# Side-chain replacements in a minibinder against a DUF4871 protein

The target is a DUF4871 domain-containing protein from Bacillales.

Target sequence: MKRLFAGLLFTVLLMGCSDDERMTVSPTFKLPVTFDDGTEGEYVLIGKEGRLGFLIGSGKKGESEVQPIVHGKANKYMWHFWGKKEELEGPLKIIGIDEEGKEHKILKDSNGKVWAYSNQIGLSPNNGADTHFPTLMDFPSAGVWELHVYIGESLFDEIAVDVQ

Starting binder sequence: MKEAILDILKQYLEQTDDGDDKELIEFAIEQIEDWDEASAIDRQWVEAFLDYLANNESFKELLKKLQ

Predicted complex (target, then binder):
């Protein structure tokens, strides 16, 4: 009787503590656009359609539909967010989680890599999103990265991307 | 028009002490200087950044002084 109770309690604790699944790479989705030359096409984003994502490419003639996310230097990434006004108030923060589960600063400013920008993200609609914000991101290594995205101190959502 | 935008951005870069804005301005200048080679998504990034700046009060004040 005592051994069964101890075994059951230990099993319950292990089951509650052991469910540590990494995200799989998020899907891509498309947003319609009219390019500068007046042709119609689509931007390609990675993330959660109807919630958040950033541009990774387009179908514009002469360009790769998807451009690789490359580690080792800062690059430009245009984030898009869909949400209630209250969810979209405050500064953008991104925690990058590498394949070993370690947290990293991903956003870049003139002082180096940072957890958060100090500026509030805009509320201006763009490409059908409720807001958008141009960022610089710098991934220190290749692999699958989880991006935990906060706006105004609240977790907004999480996506996973493949960095080369 | 490219030269005018670059001149305004370079002046704003010298005036601002905001670390977030400074790095973004530098990347915008670099991309505008290489506009013909810019991808569609890089151009969109620059356009969105310029739209963000157009709503910035310090940037608006600089624009008034240049007119």
């Amino acid at each position: 009787m005592k051994r069964l109770f101890a075994g059951l309690l230990f099993t319950v604790l292990l089951m509650g503590c052991s469910d540590d699944e990494r995200m799989t790479v998020s899907p891509t989705f498309k947003l319609p656009v009219t390019f500068d030359d007046g042709t119609e096409g689509e931007y390609v984003l990675i993330g959660k359609e109807g919630r958040l994502g950033f541009l990774i490419g387009s179908g514009k003639k002469g360009e790769s539909e998807v451009q690789p996310i490359v580690h080792g230097k800062a690059n430009k990434y245009m984030w898009h967010f869909w949400g209630k006004k209250e969810e979209l108030e405050g500064p953008l923060k991104i925690i990058g989680i590498d394949e070993e589960g370690k947290e990293h600063k991903i956003l870049k400013d003139s002082n180096g890599k940072v957890w958060a920008y100090s500026n509030q993200i805009g509320l201006s609609p763009n490409n059908g999103a409720d807001t958008h914000f141009p960022t610089l991101m710098d991934f220190p290594s290749a692999g699958v990265w989880e991006l935990h995205v906060y706006i105004g101190e609240s977790l907004f959502d999480e996506i996973a991307v493949d960095v080369q | 028009m490219k030269e005018a935008i670059l001149d305004i951005l370079k002046q704003y870069l010298e005036q601002t002490d905001d670390g977030d804005d400074k790095e973004l301005i530098e990347f915008a200048i670099e991309q505008i200087e290489d506009w013909d080679e810019a991808s569609a998504i890089d151009r969109q990034w620059v356009e969105a950044f310029l739209d963000y700046l157009a709503n910035n009060e310090s940037f608006k004040e600089l624009l008034k002084k240049l007119q």

All structures and effects on binding described here are computed predictions, not measurements.

1. The F49Y variant is predicted to perform far worse against the target than the starting design. F49, in the binder's third helix, rests against target P134, whereas the tyrosine variant cannot be placed on the target with confidence. Tyrosine adds only a hydroxyl group, which suggests that the site lacks either room or a hydrogen-bond partner for it.

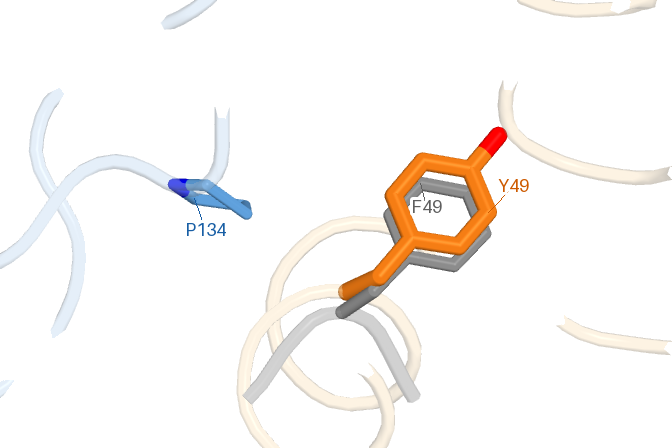
Binder replacement F49Y beside target P134, with the old side chain in gray, the new one in orange and the target in blue. These views use one predicted model apiece and draw its polar contacts as dashes; only those that persist from model to model count as bonds in the text.

2. Computed affinity following E47P turns out far lower than that of the starting design. Binder E47 lies near the like charge of target D36, and proline removes that pairing without making a stable contact. Binder R43 gains a salt bridge to target D36, while binder W45 loses its packing against target T135. Proline probably distorts the third helix, outweighing any relief of repulsion.

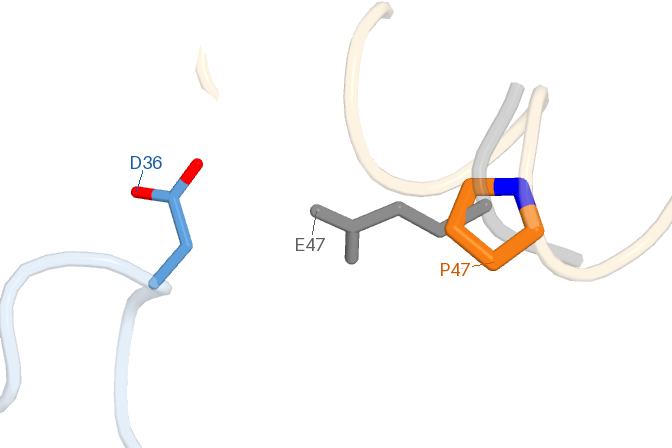
Binder replacement E47P near target D36.

3. Judged against the starting design, the modelled hold of E23Y + Q31E + D42G is looser. In the binder's second helix, Y23 keeps the packing of E23 but forfeits its salt bridge to target K108. Binder E31 forms a salt bridge with target K76, while G42 in the third helix gives one up. The lost charge pairs may be responsible, although the three effects cannot be separated.

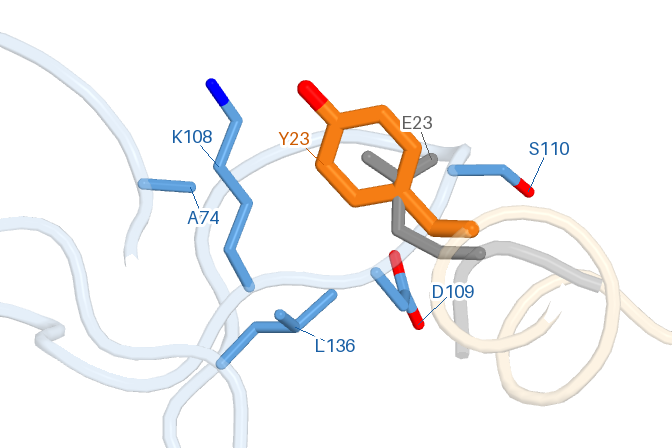
Binder replacement E23Y with target A74, K108, D109, S110 and L136.

4. With Q31R + E47N + Y52H in place, the binder is expected to bind far worse than the starting design. No reliable complex emerges, so only the old contacts offer clues. Binder Q31 hydrogen-bonds to target K76, which could repel an arginine. Binder Y52 hydrogen-bonds to target N119 and lies against F133, a double role that the smaller histidine may not fill.

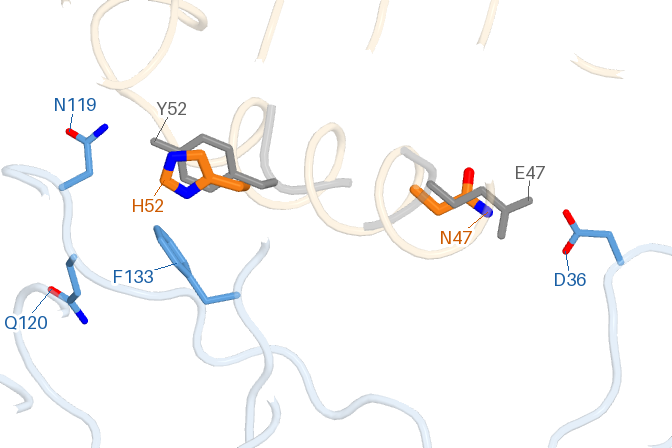
Binder replacements Y52H and E47N with target D36, N119, Q120 and F133.

5. In models of the complex, the F27L variant binds less favorably than the starting design. From the binder's second helix, the F27 ring spans target A74, K76 and L136, but leucine reaches only L136. Nearby binder residues L24 and Q31 also lose some packing. This patch appears to reward the breadth of an aromatic ring as well as hydrophobicity.

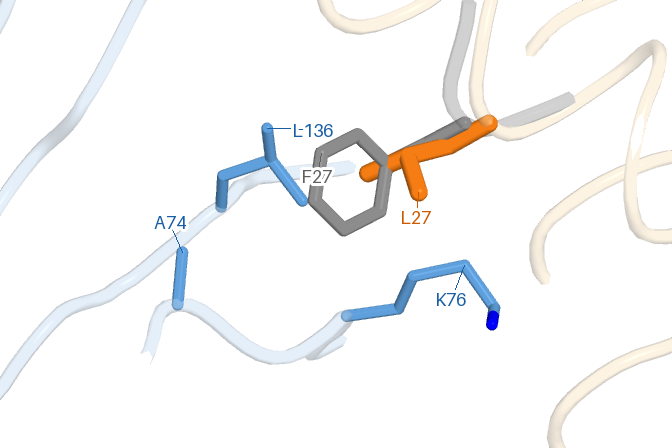
Binder replacement F27L with target A74, K76 and L136.

6. The I41V variant is predicted to perform about on par with the starting design, which is retained. Binder I41, in the third helix, nestles among target Y43, L55, I56, G57 and Q67. Valine, one carbon smaller, keeps only L55 and G57. These may be the contacts that matter most, and a shorter contact list need not mean a poorer prediction.

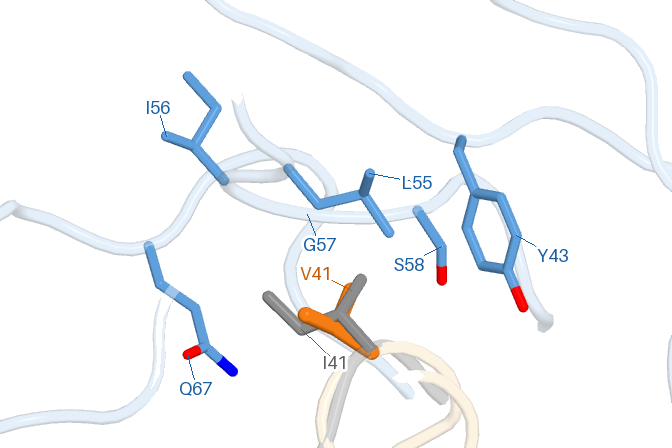
Binder replacement I41V with target Y43, L55, I56, G57, S58 and Q67.

7. Predicted affinity following A48G turns out far higher, and this variant becomes the best design so far. Binder A48, in the third helix, presses against target M78, whereas glycine merely grazes M78 and H132. Binder W45 also loses its packing against target T135, so the contacts do not explain the gain. Glycine usually destabilizes a helix, but removing the methyl group may let this one settle more comfortably on the target.

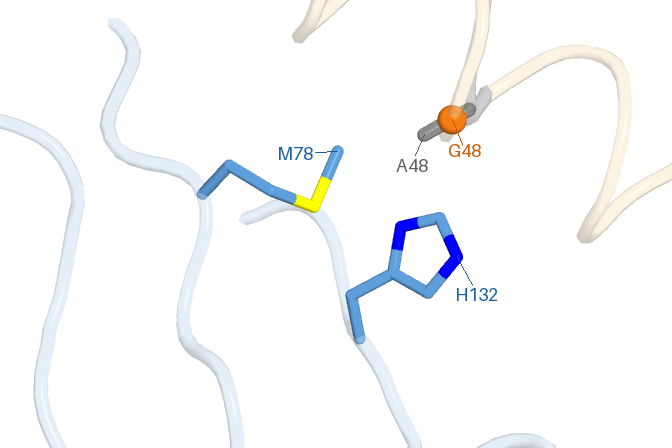
Binder replacement A48G with target M78 and H132.

8. Judged against the best design so far, which now carries G48, the E23L variant's computed hold is neither clearly firmer nor looser. Leucine loses the salt bridge to target K108 but lies against that residue and still covers D109, S110 and L136. Nonpolar packing apparently compensates for the charge pair. The replacement is not kept.

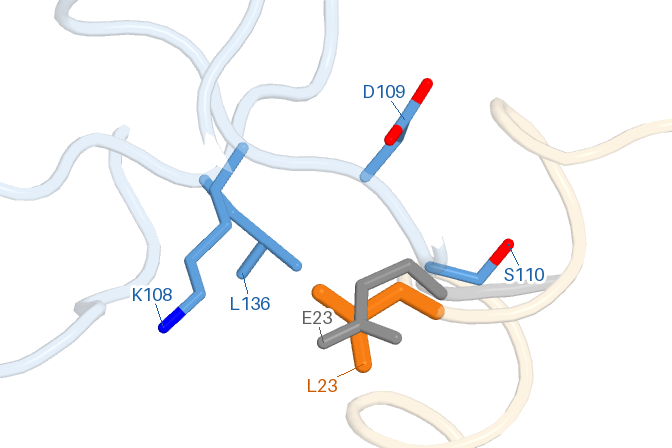
Binder replacement E23L with target K108, D109, S110 and L136.

9. With Q31D in place, the binder is expected to bind worse than the best design so far. Binder Q31 both hydrogen-bonds to target K76 and lies against it. The shorter aspartate makes a salt bridge but loses the packing, and binder L24 loses touch with target T135. Reach seems to count for more here than complementary charge.

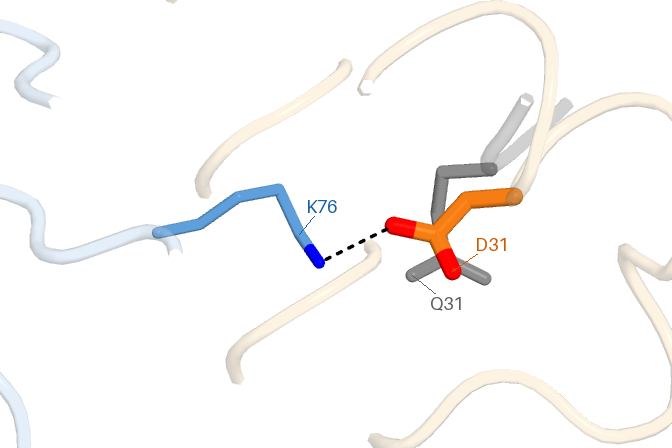
Binder replacement Q31D beside target K76.

10. In the modelled complex, G19W + D20Q + Q31K binds far less favorably than the best design so far. Early in the binder's second helix, W19 touches target N111 but loses glycine's backbone-to-backbone hydrogen bond with target S110. Binder Q20 drops the hydrogen bonds to target S118, and binder K31 no longer engages target K76, perhaps through repulsion. New contacts from binder G48 and D51 to target H132 evidently do not make up the difference.

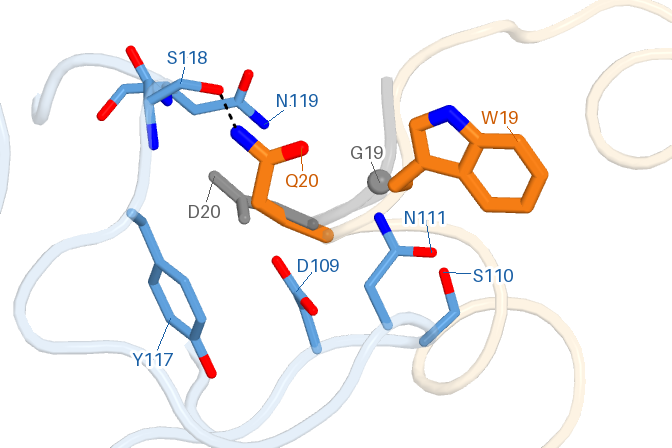
Binder replacements D20Q and G19W with target D109, S110, N111, Y117, S118 and N119.

11. The L24R + A38N + Y52F variant is predicted to perform far worse than the best design so far. Binder L24, in the second helix, sits on target T135 and L136, where arginine finds no lasting contact. Binder F52 keeps its ring against target F133 but lacks the hydroxyl to bond with N119, and binder loop position 38 stays peripheral. Binder G19 also loses its bonds to target S110, suggesting that the disturbance spreads beyond the replaced residues.

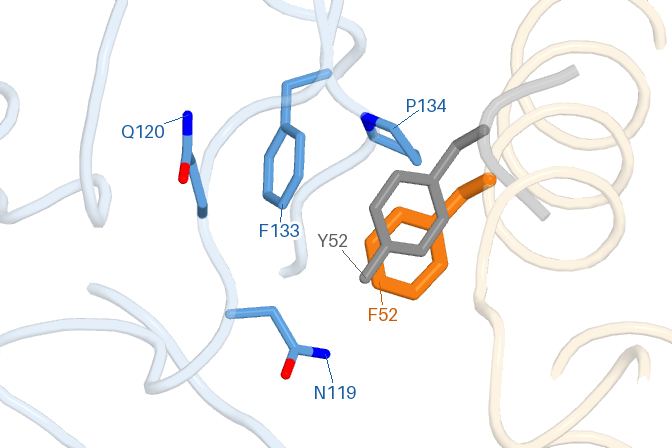
Binder replacement Y52F with target N119, Q120, F133 and P134.

12. Computed affinity following L24D turns out far lower than that of the best design so far. Aspartate only brushes target K76 and L136, in place of leucine's packing against T135 and L136. Binder D18 and D20 also lose hydrogen bonds to target N119 and S118, respectively. Burying a charge is costly, and leucine probably helps to seat the neighboring polar contacts.

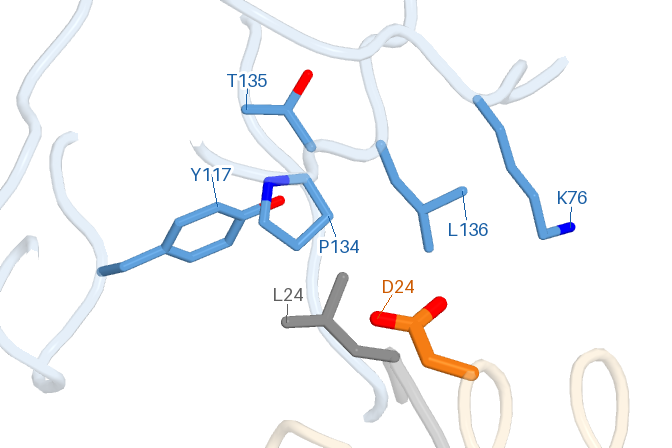
Binder replacement L24D with target K76, Y117, P134, T135 and L136.

13. Judged against the best design so far, the D18N variant's predicted hold is firmer, and N18 is carried forward with G48. At this binder loop position, both side chains hydrogen-bond to target N119. New packing appears nearby, between binder D20 and target N119 and between binder K22 and target S110. Removing a charge beside the binder's acidic D20 and D21 may ease local repulsion and let the segment fit more closely.

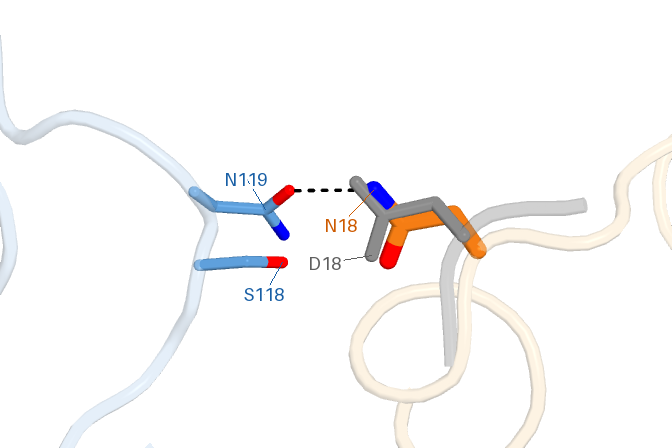
Binder replacement D18N with target S118 and N119.

14. With N18P + D20S + D42N in place, the binder is expected to bind far worse than the best design so far. Binder P18 loses the hydrogen bond to target N119, and binder S20 touches only target D109, abandoning Y117, S118 and N119. Binder N42 cannot keep the salt bridge to target K76. Both variants that remove D42 thus fare poorly, though neither isolates its contribution.

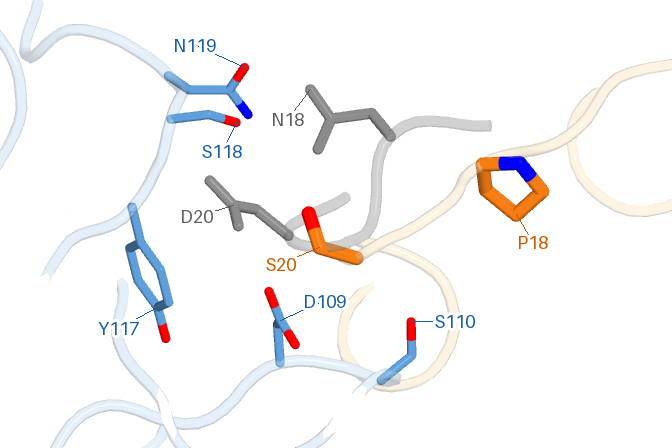
Binder replacements D20S and N18P with target D109, S110, Y117, S118 and N119.

15. In models of the complex, the R43H variant binds about as favorably as the best design so far, and it is not kept. Binder R43, in the third helix, forms a salt bridge with target D36 but also lies near the positive K60 of the target. Histidine engages neither consistently. Losing an attraction and a repulsion together may leave little net change.

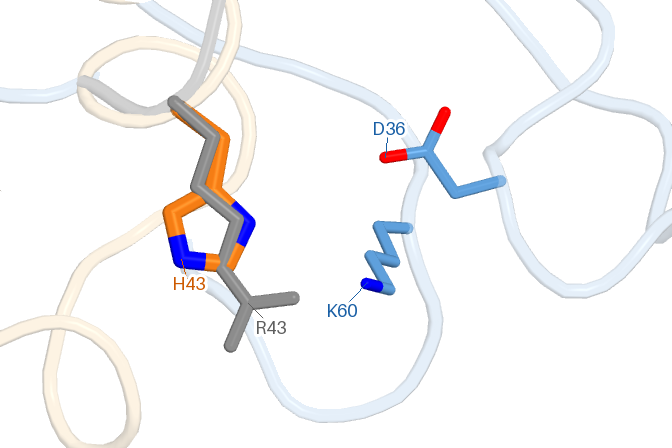
Binder replacement R43H with target D36 and K60.

16. The D20E + D21N + D51E variant is predicted to perform far worse than the best design so far. Binder E20 preserves the hydrogen bonds to target S118 and N119, but binder N21 loses its own bond to N119. In the binder's third helix, E51 merely rests against target H132, whereas D51 hydrogen-bonds to target S124 and H132. Each replacement is conservative, yet hydrogen bonds depend on precise geometry, and their loss is a plausible cause.

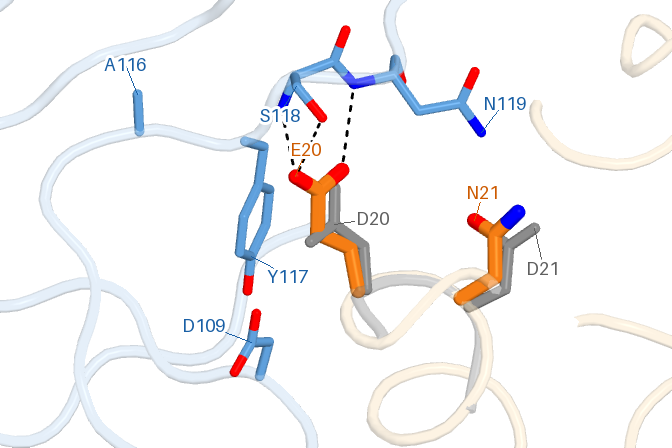
Binder replacements D20E and D21N with target D109, A116, Y117, S118 and N119.

17. Modelled affinity following L24Y turns out far lower than that of the best design so far. Binder L24 here fits against target P134, T135 and L136. Tyrosine keeps only the L136 packing, while adding hydrogen bonds to target Y117 and the L136 backbone. Binder N18, G19 and D20 all lose hydrogen bonding, so the larger ring probably makes its own bonds at the price of displacing its neighbors.

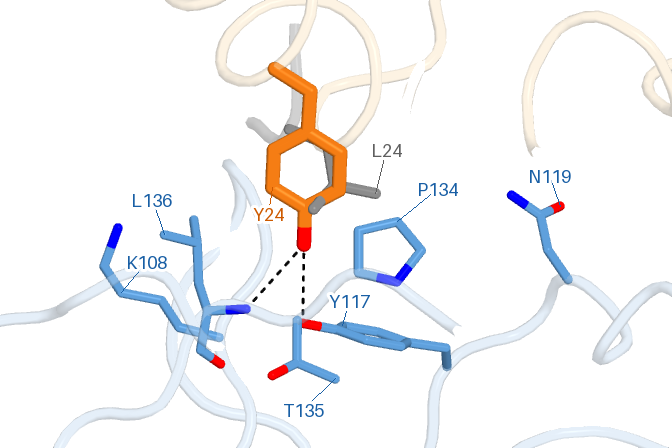
Binder replacement L24Y with target K108, Y117, N119, P134, T135 and L136.

18. Judged against the best design so far, the computed hold of L24A + R43P + G48P is far looser. Its placement is too uncertain for new contacts to be assigned. Alanine removes most of the side chain that meets target P134, T135 and L136. The prolines probably disrupt the binder's third helix where it faces target D36 and M78.

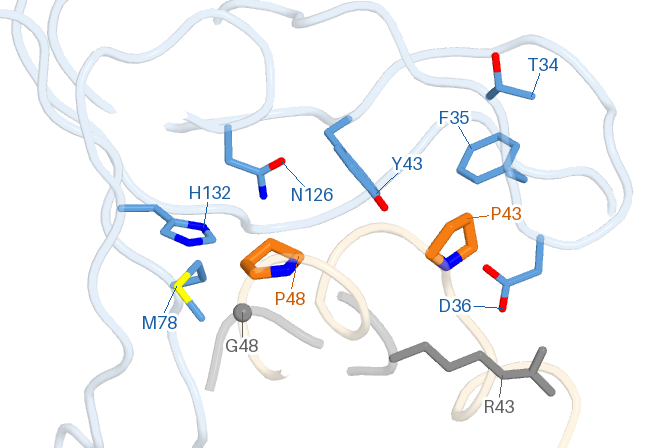
Binder replacements G48P and R43P, laid onto the earlier design's pose, with target residues including F35, D36, Y43, M78 and H132.

19. With D20A + E23L + R43K in place, the binder is expected to bind better than the best design so far, and all three replacements are kept. Binder A20 gives up its hydrogen bonds but stays against target Y117 and no longer puts a negative charge near target D109. Binder N18 shifts its hydrogen bonding from target N119 to S118, possibly standing in for D20. Binder L23 lies against target K108, D109 and L136, while binder K43 preserves the salt bridge to target D36. E23L alone makes little difference in an earlier design, but no variant isolates D20A or R43K, so the gain belongs to the combination.

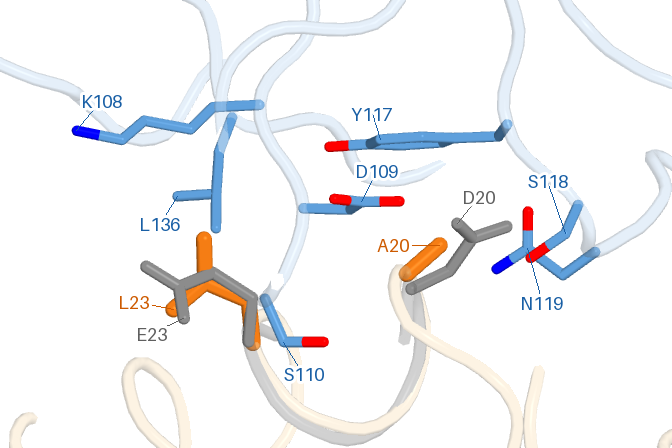
Binder replacements E23L and D20A with target K108, D109, S110, Y117, S118, N119 and L136.

The best design overall is D18N + D20A + E23L + R43K + A48G. It is predicted to bind far better than the starting design, and its interface is modelled with confidence.

Final binder sequence: MKEAILDILKQYLEQTDNGADKLLIEFAIEQIEDWDEASAIDKQWVEGFLDYLANNESFKELLKKLQ

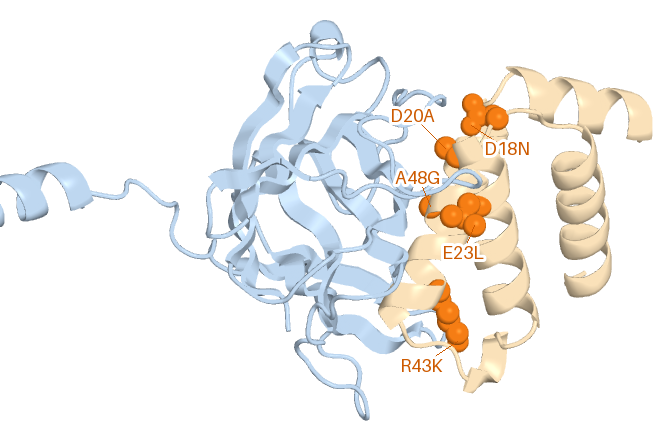
The whole final complex, with the target in pale blue, the binder in pale orange and the side chains that differ from the start as orange spheres.

Against this target, the predictions favor a closely fitted nonpolar face on the binder's second helix. Leucine at 24 covers target P134, T135 and L136, and phenylalanine at 27 spans target A74, K76 and L136. Binder position 23 accepts glutamate or leucine, while glutamine at 31 suits target K76 better than aspartate does. Around the start of this helix, the favored arrangement has binder N18, G19 and D21 hydrogen-bonding to target S118, S110 and N119, respectively. A small, neutral alanine serves at binder position 20, at least in the final combination.

On the binder's third helix, the predictions favor glycine at 48, opposite target M78, and phenylalanine at 49, against target P134. Binder position 41 takes isoleucine or valine, and 43 tolerates arginine, histidine or lysine. Binder D42, D51 and Y52 keep polar contacts with target K76, H132 and N119, respectively, although evidence for their importance comes only from combined replacements. Binder W45 lies broadly across the target's strands and, like A40 and Q44, contributes contacts that no replacement tests directly.

The predictions disfavor proline in the binder's third helix, a charge or bulky ring at 24, a smaller side chain at 27 and a hydroxyl at 49. They also caution against gaining a salt bridge or hydrogen bond at the expense of the packing around it.